# Fitting a minibinder to an Hpt domain-containing protein

How does a small helical protein cover a hydrophobic patch bordered by both positive and negative charges? The target, an Hpt domain-containing protein from Pseudomonadota, presents nonpolar M18, W26, L27, L30 and F31 alongside charged K14, E17, D20 and R21 and polar H59, S64 and S67.

Target sequence: MNNEVLAPMMLNIKRQEMQDRGGVNWLIDLFISELPNYLKELELAIDINDNEELYLAAHKFKGSCSSLGADDLVATCKQLENLAKEEDLAKAAQIIEEIPKKIELLIAAMKQDKIDHPE

Starting minibinder, 63 residues: MTERAREFAKKAEERAGVGSTAVMFLIEDGKFEEAADEFNKILPDEPEMQEEFDKLVEELKNQ

The predicted pose of the binder on its target:
């Protein structure tokens, strides 16, 4: 199914909810700054061959992506959670190789969203 | 913010990263329905965290 790189309706709702905190652009910036660490955690789990560590890293990344409407990466993280439970780290590593490009696209979409919604 | 709220926030950040920040701000602002919706989005299928969230919200509603 088609999962959005960034769901703009989700961010608009969150902007309304976070109005008393000055909107969400600061949270988007924080999320972008953490993306390299989320990727490194996934890669570490593969490097040490640890299914539980992979599950925890994917679950954490999924939670952050869900909060900001990054639906394509949410789906990818769900796939990684399932592969960790199935103990298929070889397939998980293949999926993780796709994540840097997905992150690149997400960052571009988020930067455009901030331009479209100055706070 | 009580010590219980701080401990919950630490656990939530460990489990959902940046996603926990919106939950905690919604709680602090008294927007408990919105906080529950956000919590269920970022930490689905976590019954111990759900119990702790419910206890924290109950406590704050009774202040």
């Amino acid at each position: 199914m088609n999962n959005e790189v960034l769901a703009p309706m989700m961010l608009n709702i969150k902007r309304q909810e976070m109005q008393d905190r000055g909107g969400v652009n600061w949270l988007i910036d924080l999320f972008i700054s953490e993306l390299p660490n989320y990727l490194k955690e996934l890669e570490l789990a593969i490097d040490i061959n640890d299914n539980e560590e992979l599950y925890l890293a994917a679950h954490k990344f999924k939670g952050s992506c869900s909060s900001l409407g990054a639906d394509d990466l949410v789906a990818t993280c769900k796939q990684l959670e399932n592969l960790a439970k199935e103990e298929d780290l070889a397939k998980a590593a293949q999926i993780i190789e796709e994540i840097p490009k997905k992150i690149e696209l997400l960052i571009a979409a988020m930067k455009q969203d901030k331009i479209d919604h100055p706070e | 913010m009580t010590e219980r709220a701080r401990e919950f926030a630490k656990k939530a950040e460990e489990r959902a990263g940046v996603g926990s920040t919106a939950v905690m701000f919604l709680i602090e602002d008294g927007k408990f329905e919105e906080a529950a919706d956000e919590f269920n989005k970022i930490l689905p299928d976590e019954p111990e965290m759900q119990e702790e969230f419910d206890k924290l919200v109950e406590e704050l509603k009774n202040q």

All structures here are computed, and effects on binding are judged from modelled interfaces rather than measured. Each candidate makes one swap in the parent, the best binder design so far.

## 1. L26I

What happens when leucine in the binder's second helix becomes its isomer, isoleucine?

Prediction: L26I is expected to give a much weaker binder. L26 only grazes target E17, and the candidate cannot be placed reliably on the target. Isoleucine branches next to the backbone, which may suit this helix poorly.

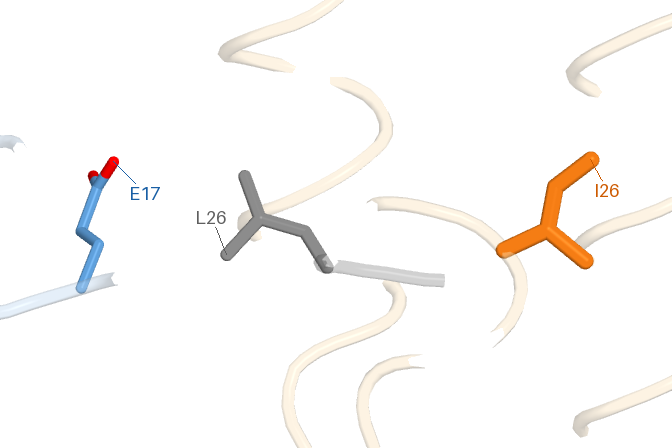
L26I laid onto the parent's pose near target E17, with the old side chain gray, the new one orange and target residues blue. Throughout, dashed lines are the polar contacts of just the one model drawn; the discussion ignores those that don't recur across predictions.

## 2. F25Q

Can glutamine replace the neighbouring phenylalanine?

Prediction: F25Q is predicted to be severely damaging. The parent's ring rests against target M18, R21 and W26, whereas glutamine yields no dependable complex. A polar amide may be unwelcome against this largely nonpolar surface.

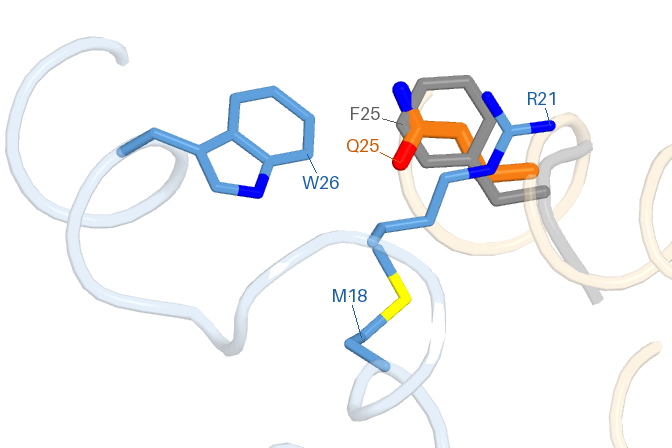
F25Q beside target M18, R21 and W26.

## 3. E38D

Does shortening an acid in the binder's third helix matter?

Prediction: E38D is predicted to be tolerated, with no real gain, so the parent stays. Aspartate keeps the salt bridge to target K14, loses the hydrogen bond to target S67 and approaches the like charge of target E17. Elsewhere, binder L26 gains packing against target M18 and binder K41 no longer sits close to target K14, which may offset those costs.

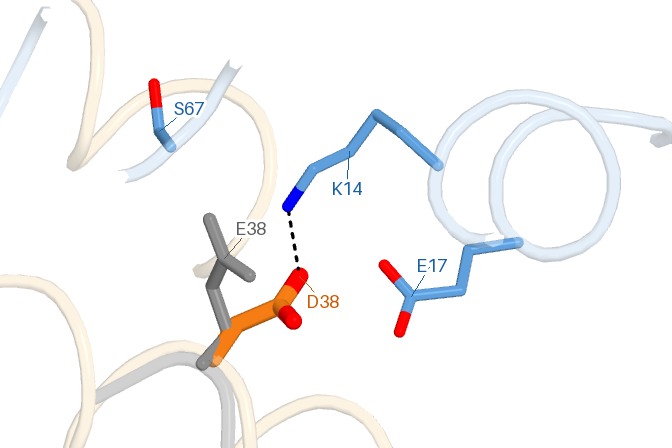
E38D with target K14, E17 and S67.

## 4. E13Q

What follows from neutralizing a glutamate in the binder's first helix?

Prediction: The E13Q candidate is expected to be a stronger binder and becomes the parent. Both side chains make only marginal contact with target K60, so the contacts do not explain the gain.

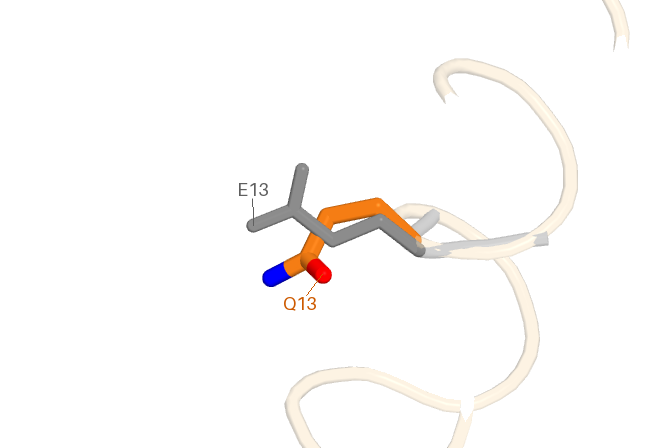
E13Q, with no target residue close enough to be drawn.

## 5. L43D

How does aspartate fare in the loop after the binder's third helix?

Prediction: L43D is predicted to be highly damaging. Leucine only brushes target H59. Aspartate forms a hydrogen bond to that histidine, but binder E46 loses its own, suggesting that the two acids compete for one partner.

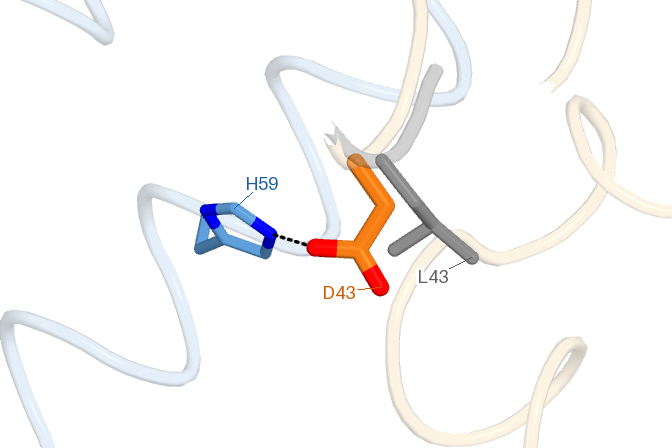
L43D next to target H59.

## 6. L26M

Would flexible methionine suit binder position 26?

Prediction: A weaker binder is expected from L26M. In the current parent, leucine lies against target M18, while methionine meets target E17 instead. Giving up a nonpolar partner may account for the decline.

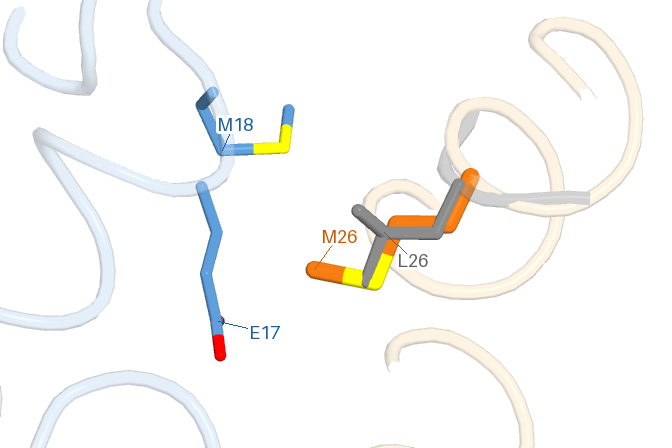
L26M with target E17 and M18.

## 7. F25A

What if the ring at binder position 25 is cut back to a methyl group?

Prediction: F25A is predicted to be advantageous and is carried forward. Alanine loses contact with target M18 but still touches target R21 and W26, and its backbone gains a hydrogen bond to that arginine. Binder T21 now reaches target L30, while binder G19 loses its backbone hydrogen bond to target S64. A small nonpolar group may let the helix settle in a way that neither phenylalanine nor glutamine allows.

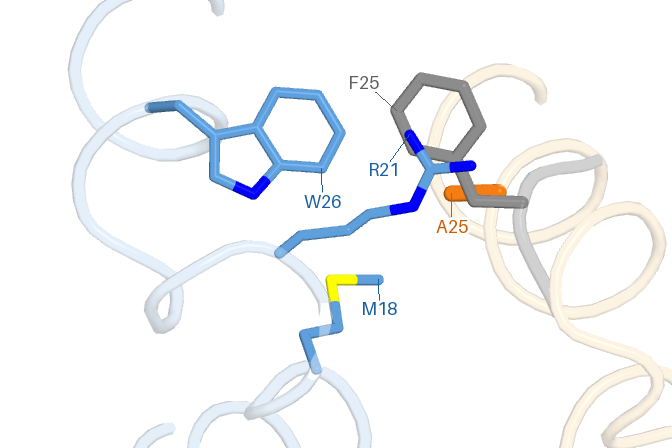
F25A beside target M18, R21 and W26.

## 8. R15Q

Can glutamine stand in for arginine near the end of the binder's first helix?

Prediction: R15Q is predicted to be very damaging. R15 merely skims target L56, H59 and K60, yet the candidate has no convincing bound arrangement. Such light contacts do not explain so large a loss.

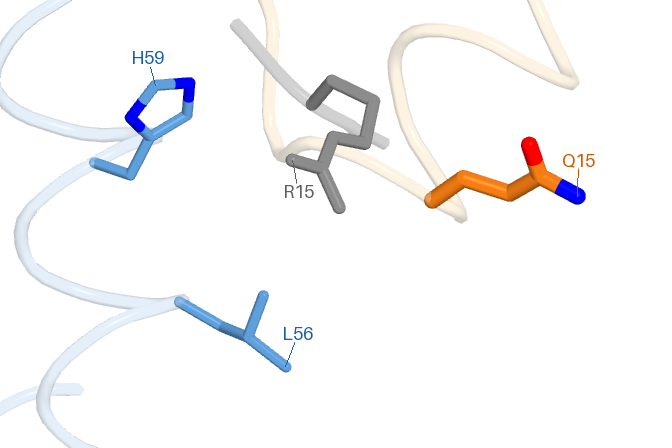
R15Q laid onto the parent's pose near target L56 and H59.

## 9. R15V

What about valine at the same position?

Prediction: This candidate is expected to be a weaker binder than the parent, though the drop is smaller than with glutamine. Valine retains faint contact with target H59 and K60 but not L56. Both swaps remove arginine's charge and reach, either of which might matter.

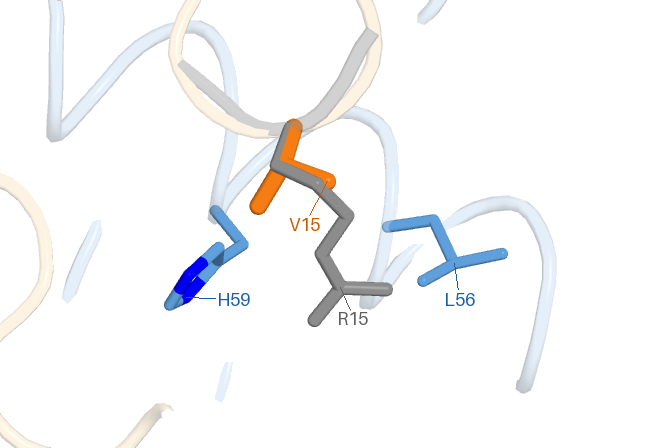
R15V near target L56 and H59.

## 10. G17N

How does asparagine do in the loop joining the binder's first two helices?

Prediction: A far weaker binder is expected with G17N. Glycine lightly touches target Y38, K60 and S64, and its replacement leaves the docking uncertain. The turn may need glycine's flexibility or lack room for a side chain.

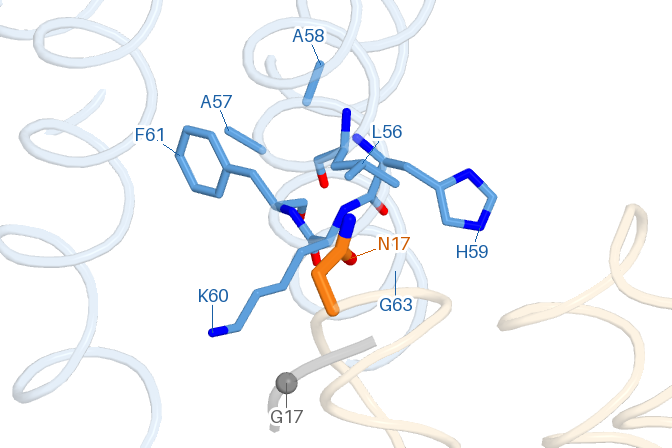
G17N laid onto the parent's pose, with target residues including H59, K60 and G63.

## 11. L26F

What does an aromatic ring do at binder position 26?

Prediction: L26F is predicted to be advantageous, joining E13Q+F25A in the parent. Phenylalanine keeps leucine's contact with target M18 and adds target E17. Its broad ring apparently spans both, where leucine and methionine each cover one, and it avoids isoleucine's branching near the backbone.

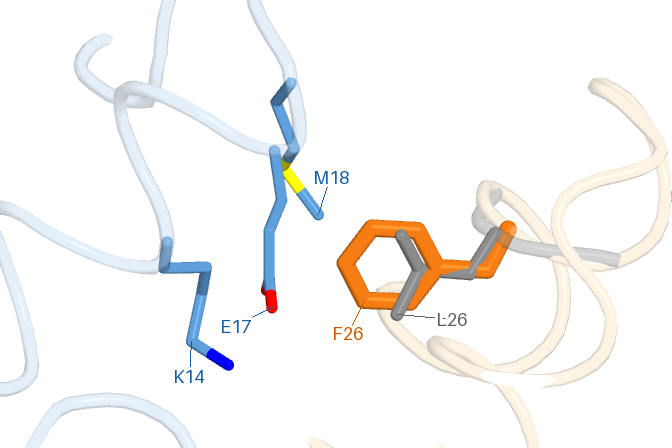
L26F with target K14, E17 and M18.

## 12. E34Q

Does the charge at position 34, in the binder's third helix, matter?

Prediction: E34Q is predicted to be neutral and is not kept. Glutamine rests against target E17 just as glutamate does, suggesting that this contact depends little on charge.

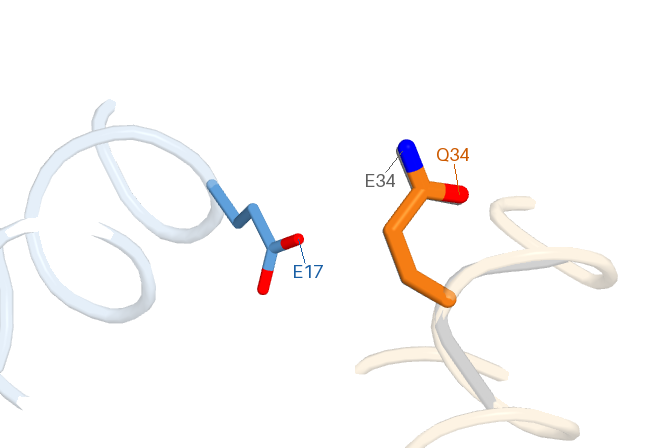
E34Q beside target E17.

## 13. E46K

What comes of reversing a charge in the loop after the binder's third helix?

Prediction: The E46K candidate is expected to be a much weaker binder. Glutamate forms a hydrogen bond with target H59, while lysine gives no trustworthy placement. The histidine may need an acceptor here, which lysine's side chain cannot supply.

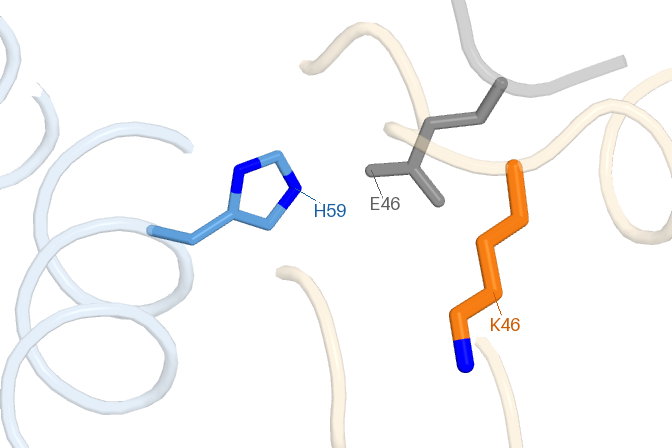
E46K near target H59.

## 14. E28F

Can a ring replace a glutamate late in the binder's second helix?

Prediction: E28F is predicted to be strongly damaging. The salt bridge to target R21 disappears and the binder docks differently, with phenylalanine against target M18, R21 and W26. The new packing apparently cannot make up for the lost charge pair.

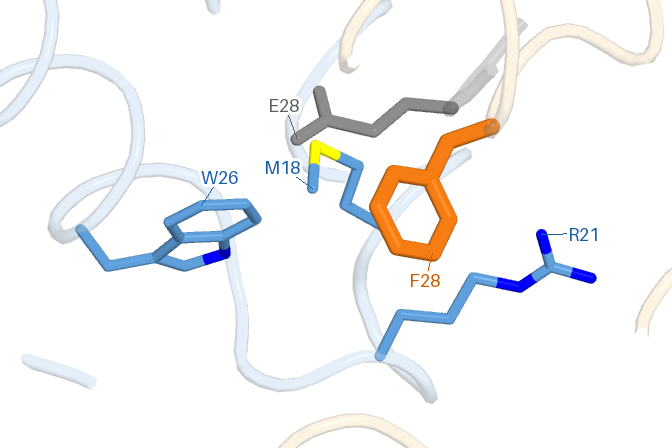
E28F with target M18, R21 and W26, the parent laid onto the new pose.

## 15. A22H

What happens when alanine in the middle of the binder's second helix becomes histidine?

Prediction: A22H is expected to make a far weaker binder. Alanine sits just within reach of target M18, L27 and S67. Histidine presses against target K14, E17 and M18 and forms a hydrogen bond to that lysine. Although contacts also appear elsewhere, binder T21 loses target L30, and binder A25 loses both target W26 and its backbone bond to target R21. The extra bulk may lever the helix out of position.

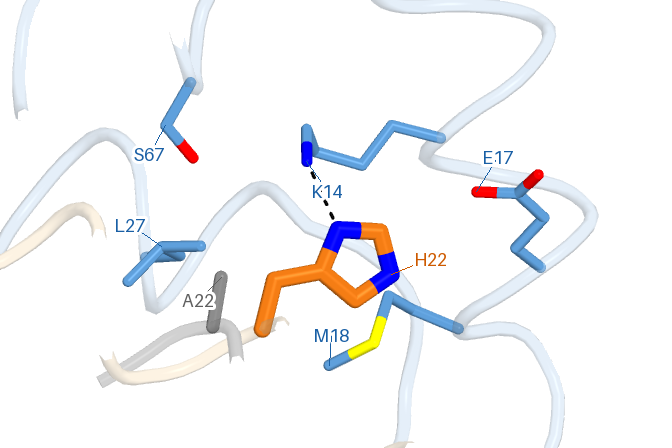
A22H among target K14, E17, M18, L27 and S67.

## 16. D29S

Could serine replace aspartate at the end of the binder's second helix?

Prediction: D29S is predicted to be tolerated, changing little, and the parent is retained. The salt bridge to target R21 gives way to hydrogen bonds with target D20 and R21, seemingly an even exchange.

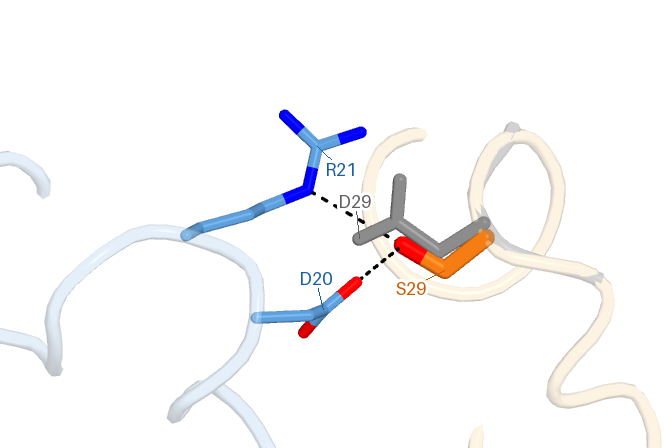
D29S with target D20 and R21.

## 17. E28A

How does alanine fare at binder position 28?

Prediction: E28A is predicted to be severely damaging. The salt bridge to target R21 is lost and the binder sits differently, with alanine touching target M18 and its backbone bonding to target R21. Since small and large replacements both shift the binder, the charge pair probably helps set its orientation.

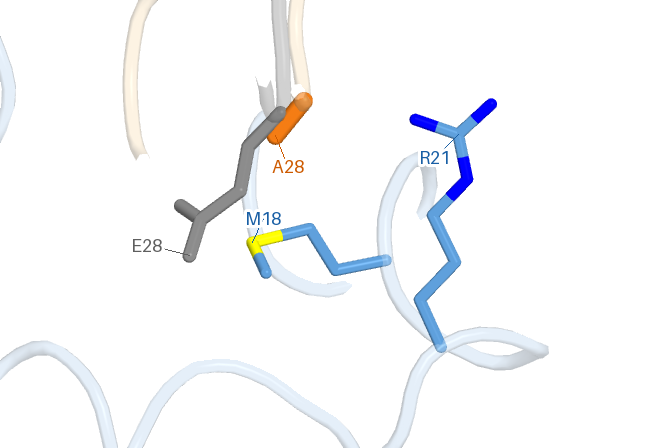
E28A with target M18 and R21, the parent laid onto the new pose.

## What this target wants from a binder

The best design carries E13Q+F25A+L26F and is expected to be a much stronger binder than the starting design, with a confidently modelled interface.

Final sequence: MTERAREFAKKAQERAGVGSTAVMAFIEDGKFEEAADEFNKILPDEPEMQEEFDKLVEELKNQ

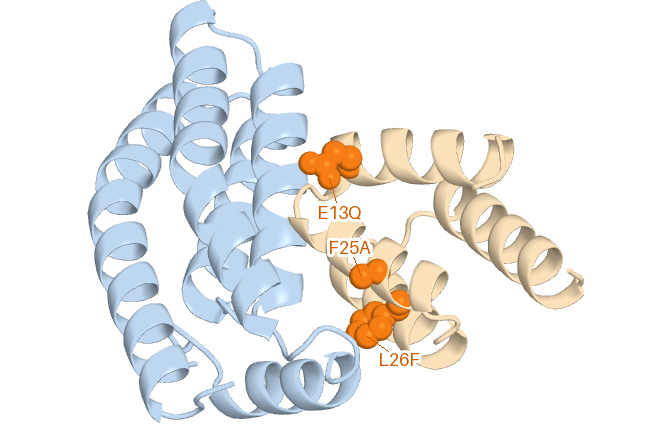
The final complex, with the target pale blue, the binder pale orange and side chains that differ from the start as orange spheres.

The binder's second helix carries the nonpolar centre of the interface, where V18 and T21 together cover target W26, L27, L30 and F31. The backbones of binder A16 and V18 bond to target S64, binder K31 pairs with target D20, and binder I42 lies against target G63 and S67. These positions remain untested by swaps.

Along that helix, the predictions favor small alanines at 22 and 25, an aromatic ring at 26 across target E17 and M18, and glutamate at 28 to pair with target R21. Elsewhere in the binder they favor Q13, R15, G17, L43 and E46, the last bonded to target H59. They allow more freedom at 29 (aspartate or serine), 34 (glutamate or glutamine) and 38 (either acid, facing target K14).

The predictions argue against bulk at binder positions 17 and 22, glutamine at 25, isoleucine or methionine at 26, an acid at 43, and giving up R15, E28 or E46. They favor a new contact most when it leaves the binder's existing anchors in place.